# Editing a nanobody against a TfoX N-terminal domain

A phenylalanine in a loop, just past two lysines and a methionine, was the most distinctive residue of the site explored here. It belonged to a TfoX N-terminal domain-containing protein from Euzebya, and the sequence used may be just one domain of that protein.

Target: MGEKGARLTADATARAEQLVEEWQPLGPVTSKKMFGGHGIFHDGSMFGMVDSKADVFLKARGEDSRVFEDAGSTKHGRMPYWSVPPTVADDEALLREWAQHAIDGIDR

Starting nanobody: QVQLQESGGGLVQAGGSLRLSCAASGSIASIDMAGWYRQAPGKQREFVAISMDGRTDYAGSVKGRFTISRDNAKNTVYLQMNSLEPEDTAVYYCNVEDEEWGYWGQGTQVTVSA

Here is the predicted structure of the unmutated complex.
């Protein structure tokens, strides 16, 4: 147990903290530990997740999910949360745009 | 349309218990994610409990004291709240989501007196 589990958890925590900081222009973004990773919230409503492996998922429903499907993203079980493709996840500005779209979908 | 109705809130002395209920009406196909959140005056809404994919998790401040559960036949989500403290005073909201829709209740007030 030990080192590998702790390192993966630390990576997920670092990623969640990075995203919270980078996404402040989108409004009151916070994170909370859950399920071995983190939920990402805007004004108290969850719109994203960082799992225990530090992979980023964003909420998308209906037609909004098509962009994820076209990119080869995977859905988190039956939940409306989709993995962010690496090309988006590695581009801070683009990821923020996708995060804004997820936030807009919450308020609809 | 699905509507959520919270109930079970009220005034309780510290150390007491309450059970909150959140009944979903209308044509909801399944409850894929259910959660409880709370908001005290002047604070942001904070996560309390979540049930997702057969798993549950809790905010650290309530772990061991609160239990989320659900009755899918009744489309109802529960929050059992034990060993209540004044710091638990807040409006409690339930959230229910399926693949296509997310829903929030109107909230139920919980007040814990010292």

The structures were models, and every statement about binding is a prediction drawn from a modeled interface, not a measurement. Residues are numbered sequentially along each chain, without an antibody numbering scheme. Each step edited the baseline, the best design up to that point, and was compared with it.

## Step 1: D98S + E100Y

With D98S + E100Y in CDR3, predicted binding was far stronger. The starting nanobody had no reliable placement on the target. Now the backbone of S98 hydrogen-bonded to target R61, while Y100 only grazed that arginine. Removing acidic side chains may have helped the loop settle, though neither edit could be credited alone. This design became the baseline.

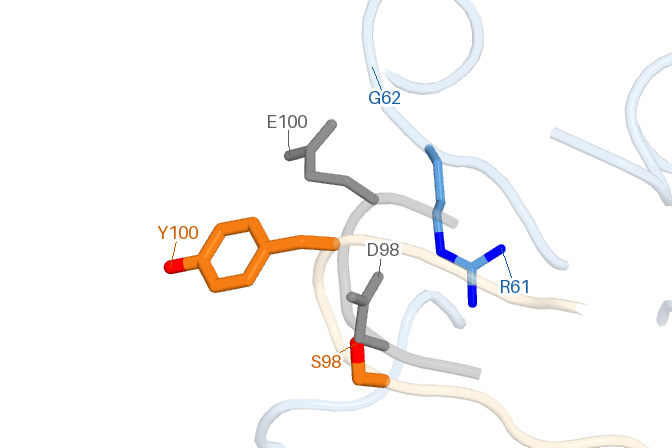
D98S + E100Y beside target R61 and G62, with old side chains in gray, new ones in orange and target residues in blue. Here and below, any dashes link polar atoms that lie close in one sampled model; the text counts only contacts that most of the models share.

## Step 2: E97D + W101A

The CDR3 pair E97D + W101A came out behind in the prediction. D97 kept the glutamate's salt bridges to target K59 and R61 and added packing against R61 and P80, but A101 lost the tryptophan's backbone hydrogen bond to R61.

Binder S98 lost its bond to R61 too, and binder Y37 and I50 came away from target F41 and M34, respectively. New contacts from binder M33 to target Y81 and binder R45 to target D107 apparently did not compensate.

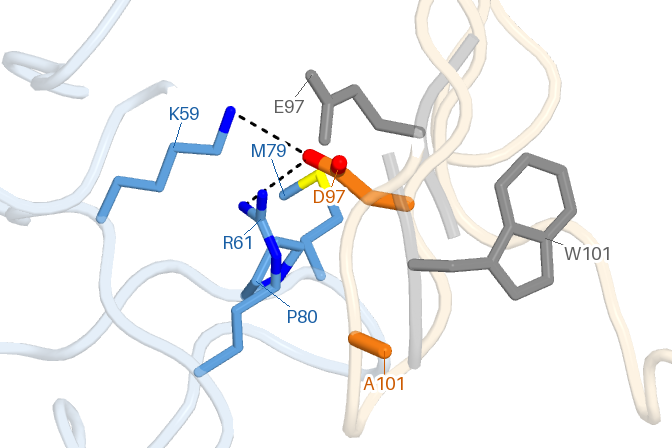
E97D + W101A with target K59, R61, M79 and P80.

## Step 3: M52I + E97D

Combining M52I in CDR2 with E97D gave a predicted loss. I52 lay against target F35 and M79 as methionine had, D97 retained the salt bridges, and binder M33 gained contact with target Y81. These contacts did not explain the loss. Aspartate's shorter reach was a possible cause, but it was never tested alone.

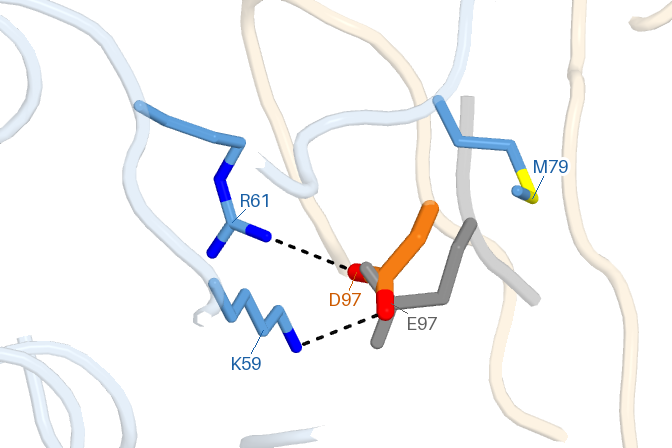
E97D with target K59, R61 and M79.

## Step 4: I50H + T56V

I50H + T56V, both in CDR2, made predicted binding far weaker. I50 had rested on target M34 and F35, and T56 had brushed F35; the variant could not be placed with confidence. A polar histidine may suit that greasy patch poorly, although the valine could also have contributed.

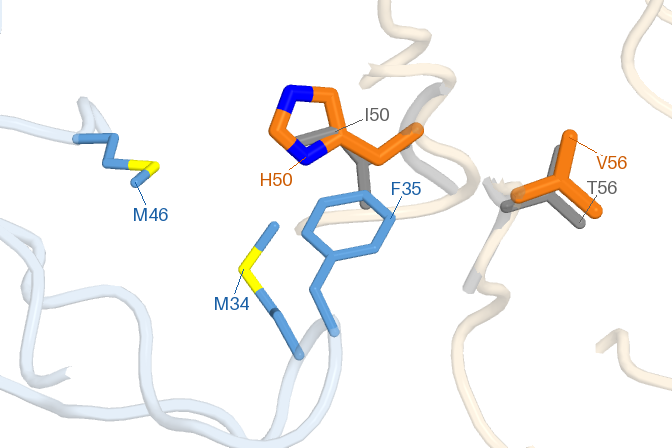
I50H + T56V with target M34, F35 and M46.

## Step 5: S98H

S98H alone produced a large predicted loss. Serine's backbone had bonded to target R61, whereas histidine left no dependable binding pose. Because that bond came from the main chain, the larger ring may have acted by disturbing the shape of CDR3.

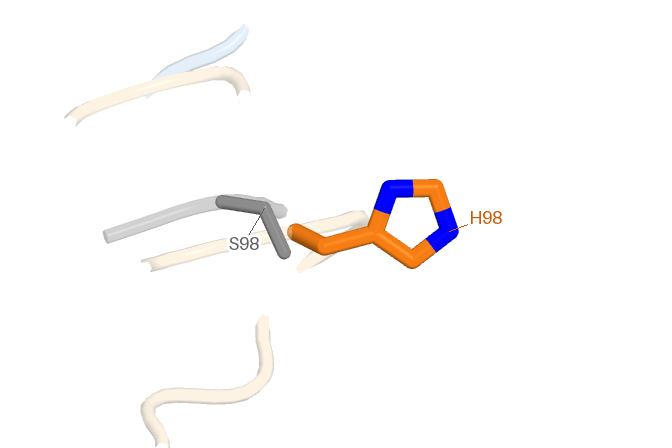
S98H, with no target residue close enough to be drawn.

## Step 6: W101R

W101R in CDR3 was predicted to diminish binding sharply. W101 had made a backbone hydrogen bond to target R61, and the variant had no reliable pose. Placing a positive charge beside that arginine was one plausible cause, and losing the aromatic ring another.

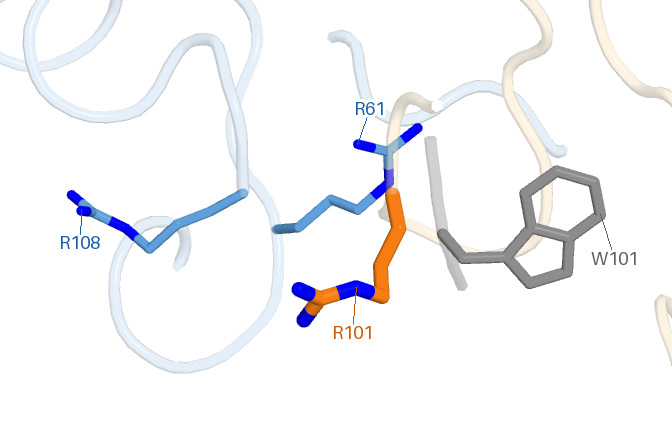
W101R, laid onto the earlier design's pose, with target R61 and R108.

## Step 7: I31S

I31S in CDR1 came out ahead in the prediction. Isoleucine had made no consistent target contact, but serine hydrogen-bonded to target R78 and sat against it. A small polar side chain seemed a better neighbor for arginine, even though binder F47 lost contact with target F41, and binder I50 with target M34. The edit joined the baseline.

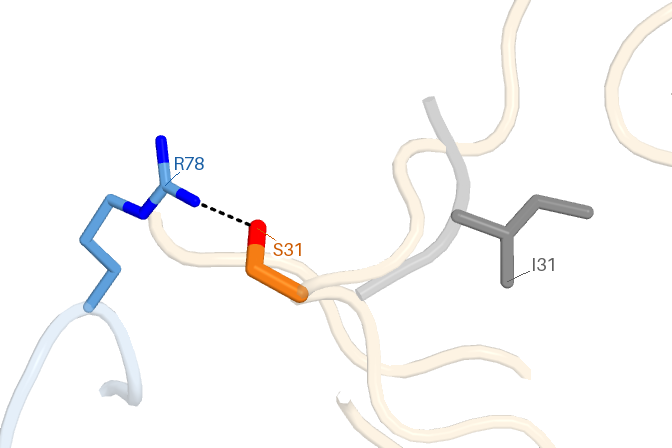
I31S beside target R78, with the old binder laid onto the new pose.

## Step 8: G102S

Predicted binding was weaker with G102S in CDR3. Glycine had skimmed target R61, serine skimmed both K59 and R61, and binder E97 gained packing on target M79. No lost contact accounted for the result; perhaps the loop benefited from glycine's backbone freedom.

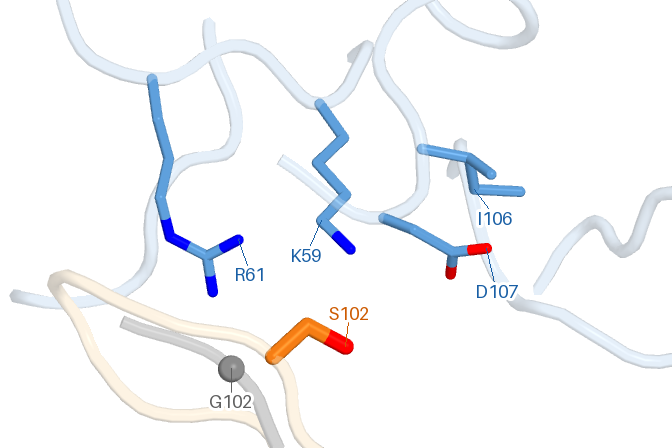
G102S with target K59, R61, I106 and D107.

## Step 9: S31G + W101G

The S31G + W101G variant was predicted to bind more weakly. G31 gave up serine's hydrogen bond and packing with target R78 and only brushed M79. Binder E99 also stopped packing against R78. G101 preserved the backbone bond to target R61, so that bond did not require tryptophan. The reduced hold on R78 was a likely cost, though the edits were not separated.

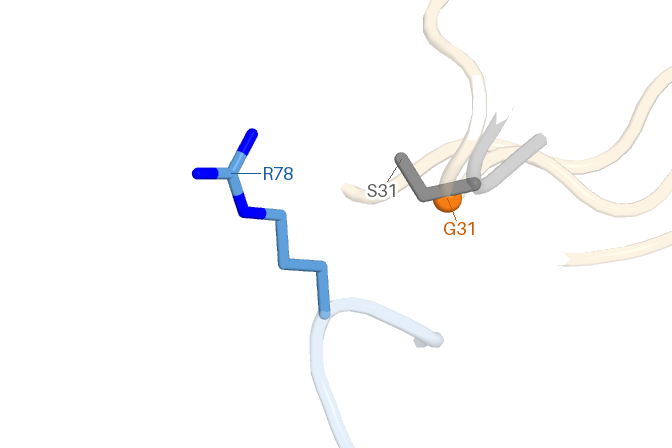
S31G with target R78.

## Step 10: M33Y

M33Y in CDR1 fell far behind in the prediction. Methionine had nestled against target M46 and M79, and with tyrosine no convincing pose emerged. A flexible, nonpolar chain probably fitted among those methionines better than a broad, rigid ring.

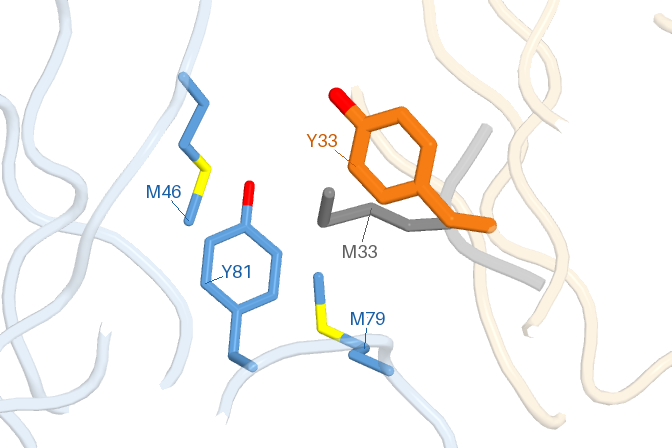
M33Y with target M46, M79 and Y81.

## Step 11: D57K + Y100M

D57K in CDR2 + Y100M in CDR3 brought a large predicted loss. D57 had lain against target M34 and F35 and hydrogen-bonded to the F35 backbone, while Y100 had only marginal contact with target R61. The variant had no settled pose. Lysine cannot accept a hydrogen bond as aspartate does, making it the likelier suspect, though not an isolated one.

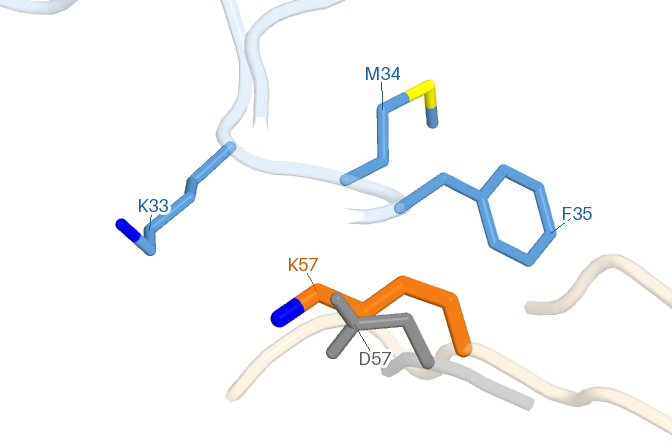
D57K with target K33, M34 and F35.

## Step 12: E99Q

E99Q in CDR3 was predicted to diminish binding. Glutamate had packed against target K75 and R78 and formed a salt bridge with K75. Glutamine lost those contacts and made a backbone hydrogen bond to target R61 instead. Since the side chains are similar in size, the missing charge probably mattered.

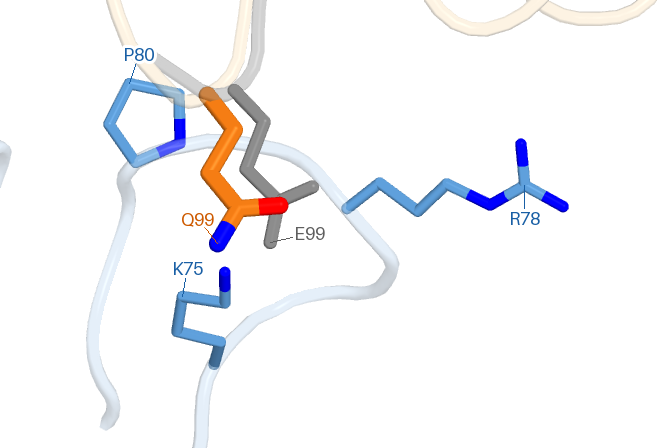
E99Q with target K75, R78 and P80.

## Step 13: I50M + D57N

Predicted binding was much weaker for the CDR2 pair I50M + D57N. M50 still contacted target F35, N57 still lay against M34 and F35, and binder F47 regained target F41. However, the hydrogen bond from position 57 to the F35 backbone disappeared. Aspartate may be the better acceptor there, but I50M could have shared responsibility.

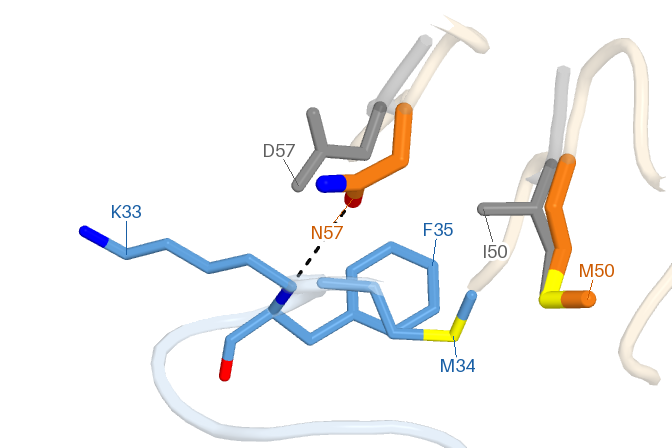
I50M + D57N with target K33, M34 and F35.

## Step 14: S98T

S98T left predicted binding essentially unchanged. Threonine maintained serine's backbone hydrogen bond to target R61. Set beside the aspartate and histidine results, this suggested that a small, uncharged side chain suited the position. The baseline kept serine.

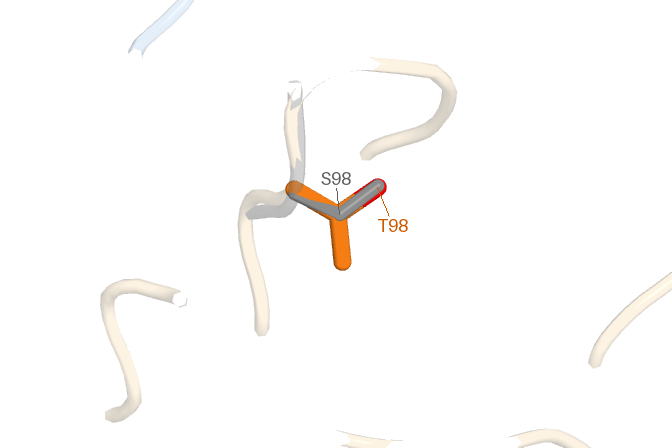
S98T, with no target residue near enough to be drawn.

## Step 15: S31D + E99A

S31D + E99A came out behind in the prediction. D31 stayed against target R78, exchanging serine's hydrogen bond for a salt bridge. A99 lost the salt bridge to target K75 and made only glancing contact with R61, K75, R78 and P80. As in step 12, losing the charge at 99 was a plausible cost, and the value of D31 alone remained unknown.

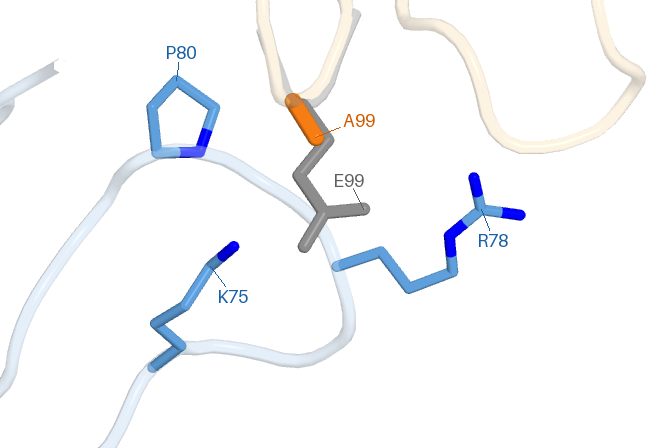
E99A with target K75, R78 and P80.

## Step 16: E97R + G102Y

E97R + G102Y in CDR3 was predicted to bind far more weakly. E97 had paired with target K59 and R61, and G102 had grazed R61; the variant lacked a trustworthy pose. Arginine would be expected to repel those basic residues, and tyrosine may have crowded the loop, so either edit could have been responsible.

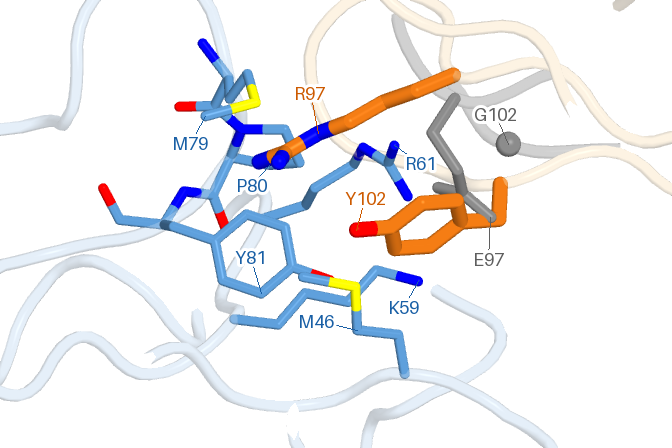
E97R + G102Y, laid onto the earlier design's pose, with target M46, K59, R61, M79, P80 and Y81.

## Step 17: T56S + A59I

T56S + A59I in CDR2 gave a predicted gain. S56 brushed target F35 as threonine had, and I59 lightly touched target K32, where alanine had made no consistent contact. Binder F47, in the framework, recovered its packing against target F41. That may have helped, though it also occurred in step 13, and neither edit was tested alone. Both entered the baseline.

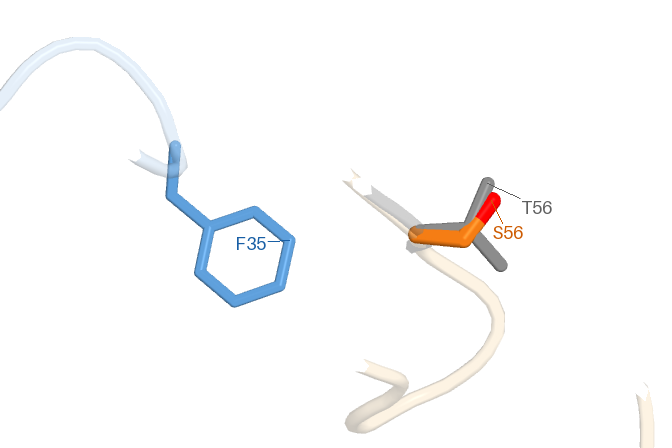
T56S with target F35.

## The final design

The best design overall came from step 17 and carried I31S + T56S + A59I + D98S + E100Y. It had a confidently modeled interface and was predicted to bind far more tightly than the start.

Final nanobody: QVQLQESGGGLVQAGGSLRLSCAASGSIASSDMAGWYRQAPGKQREFVAISMDGRSDYIGSVKGRFTISRDNAKNTVYLQMNSLEPEDTAVYYCNVESEYWGYWGQGTQVTVSA

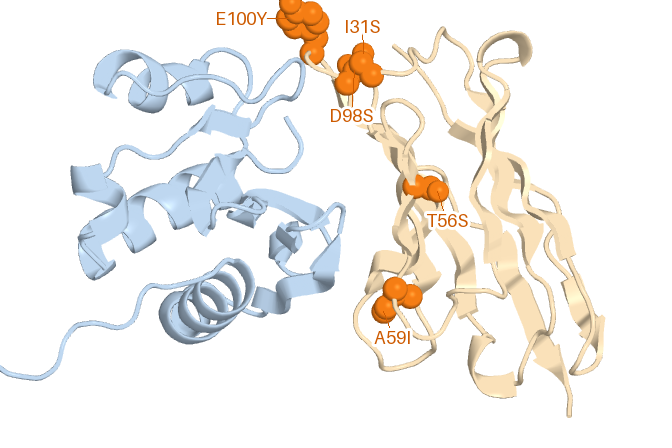
The whole final complex, with the target in pale blue, the binder in pale orange and side chains that differ from the start as orange spheres.

## What this target wants from a binder

On the hydrophobic part of the site, the predictions favored a close-fitting cover. Binder I50, M52, R55 and D57 surrounded target F35, with aspartate at 57 also bonding to its backbone. Flexible methionines at binder positions 33 and 52 met target M79, and the aromatic framework residues Y37 and F47 covered target F41.

On the basic part, they favored glutamate at binder position 97 for target K59 and R61, and at 99 for target K75. Serine suited position 31, beside target R78. The CDR3 backbone bonded to target R61 at positions 98 and 101, and the loop fared best with serine or threonine at 98, tryptophan at 101 and glycine at 102.

Single edits argued against tyrosine at 33, histidine at 98, glutamine at 99, arginine at 101 and serine at 102. Paired edits suggested, less firmly, avoiding replacements for I50, D57 or E97. Acidity alone was no guide: the largest predicted gain came when CDR3 shed D98 and E100 and kept the glutamates that reached basic partners.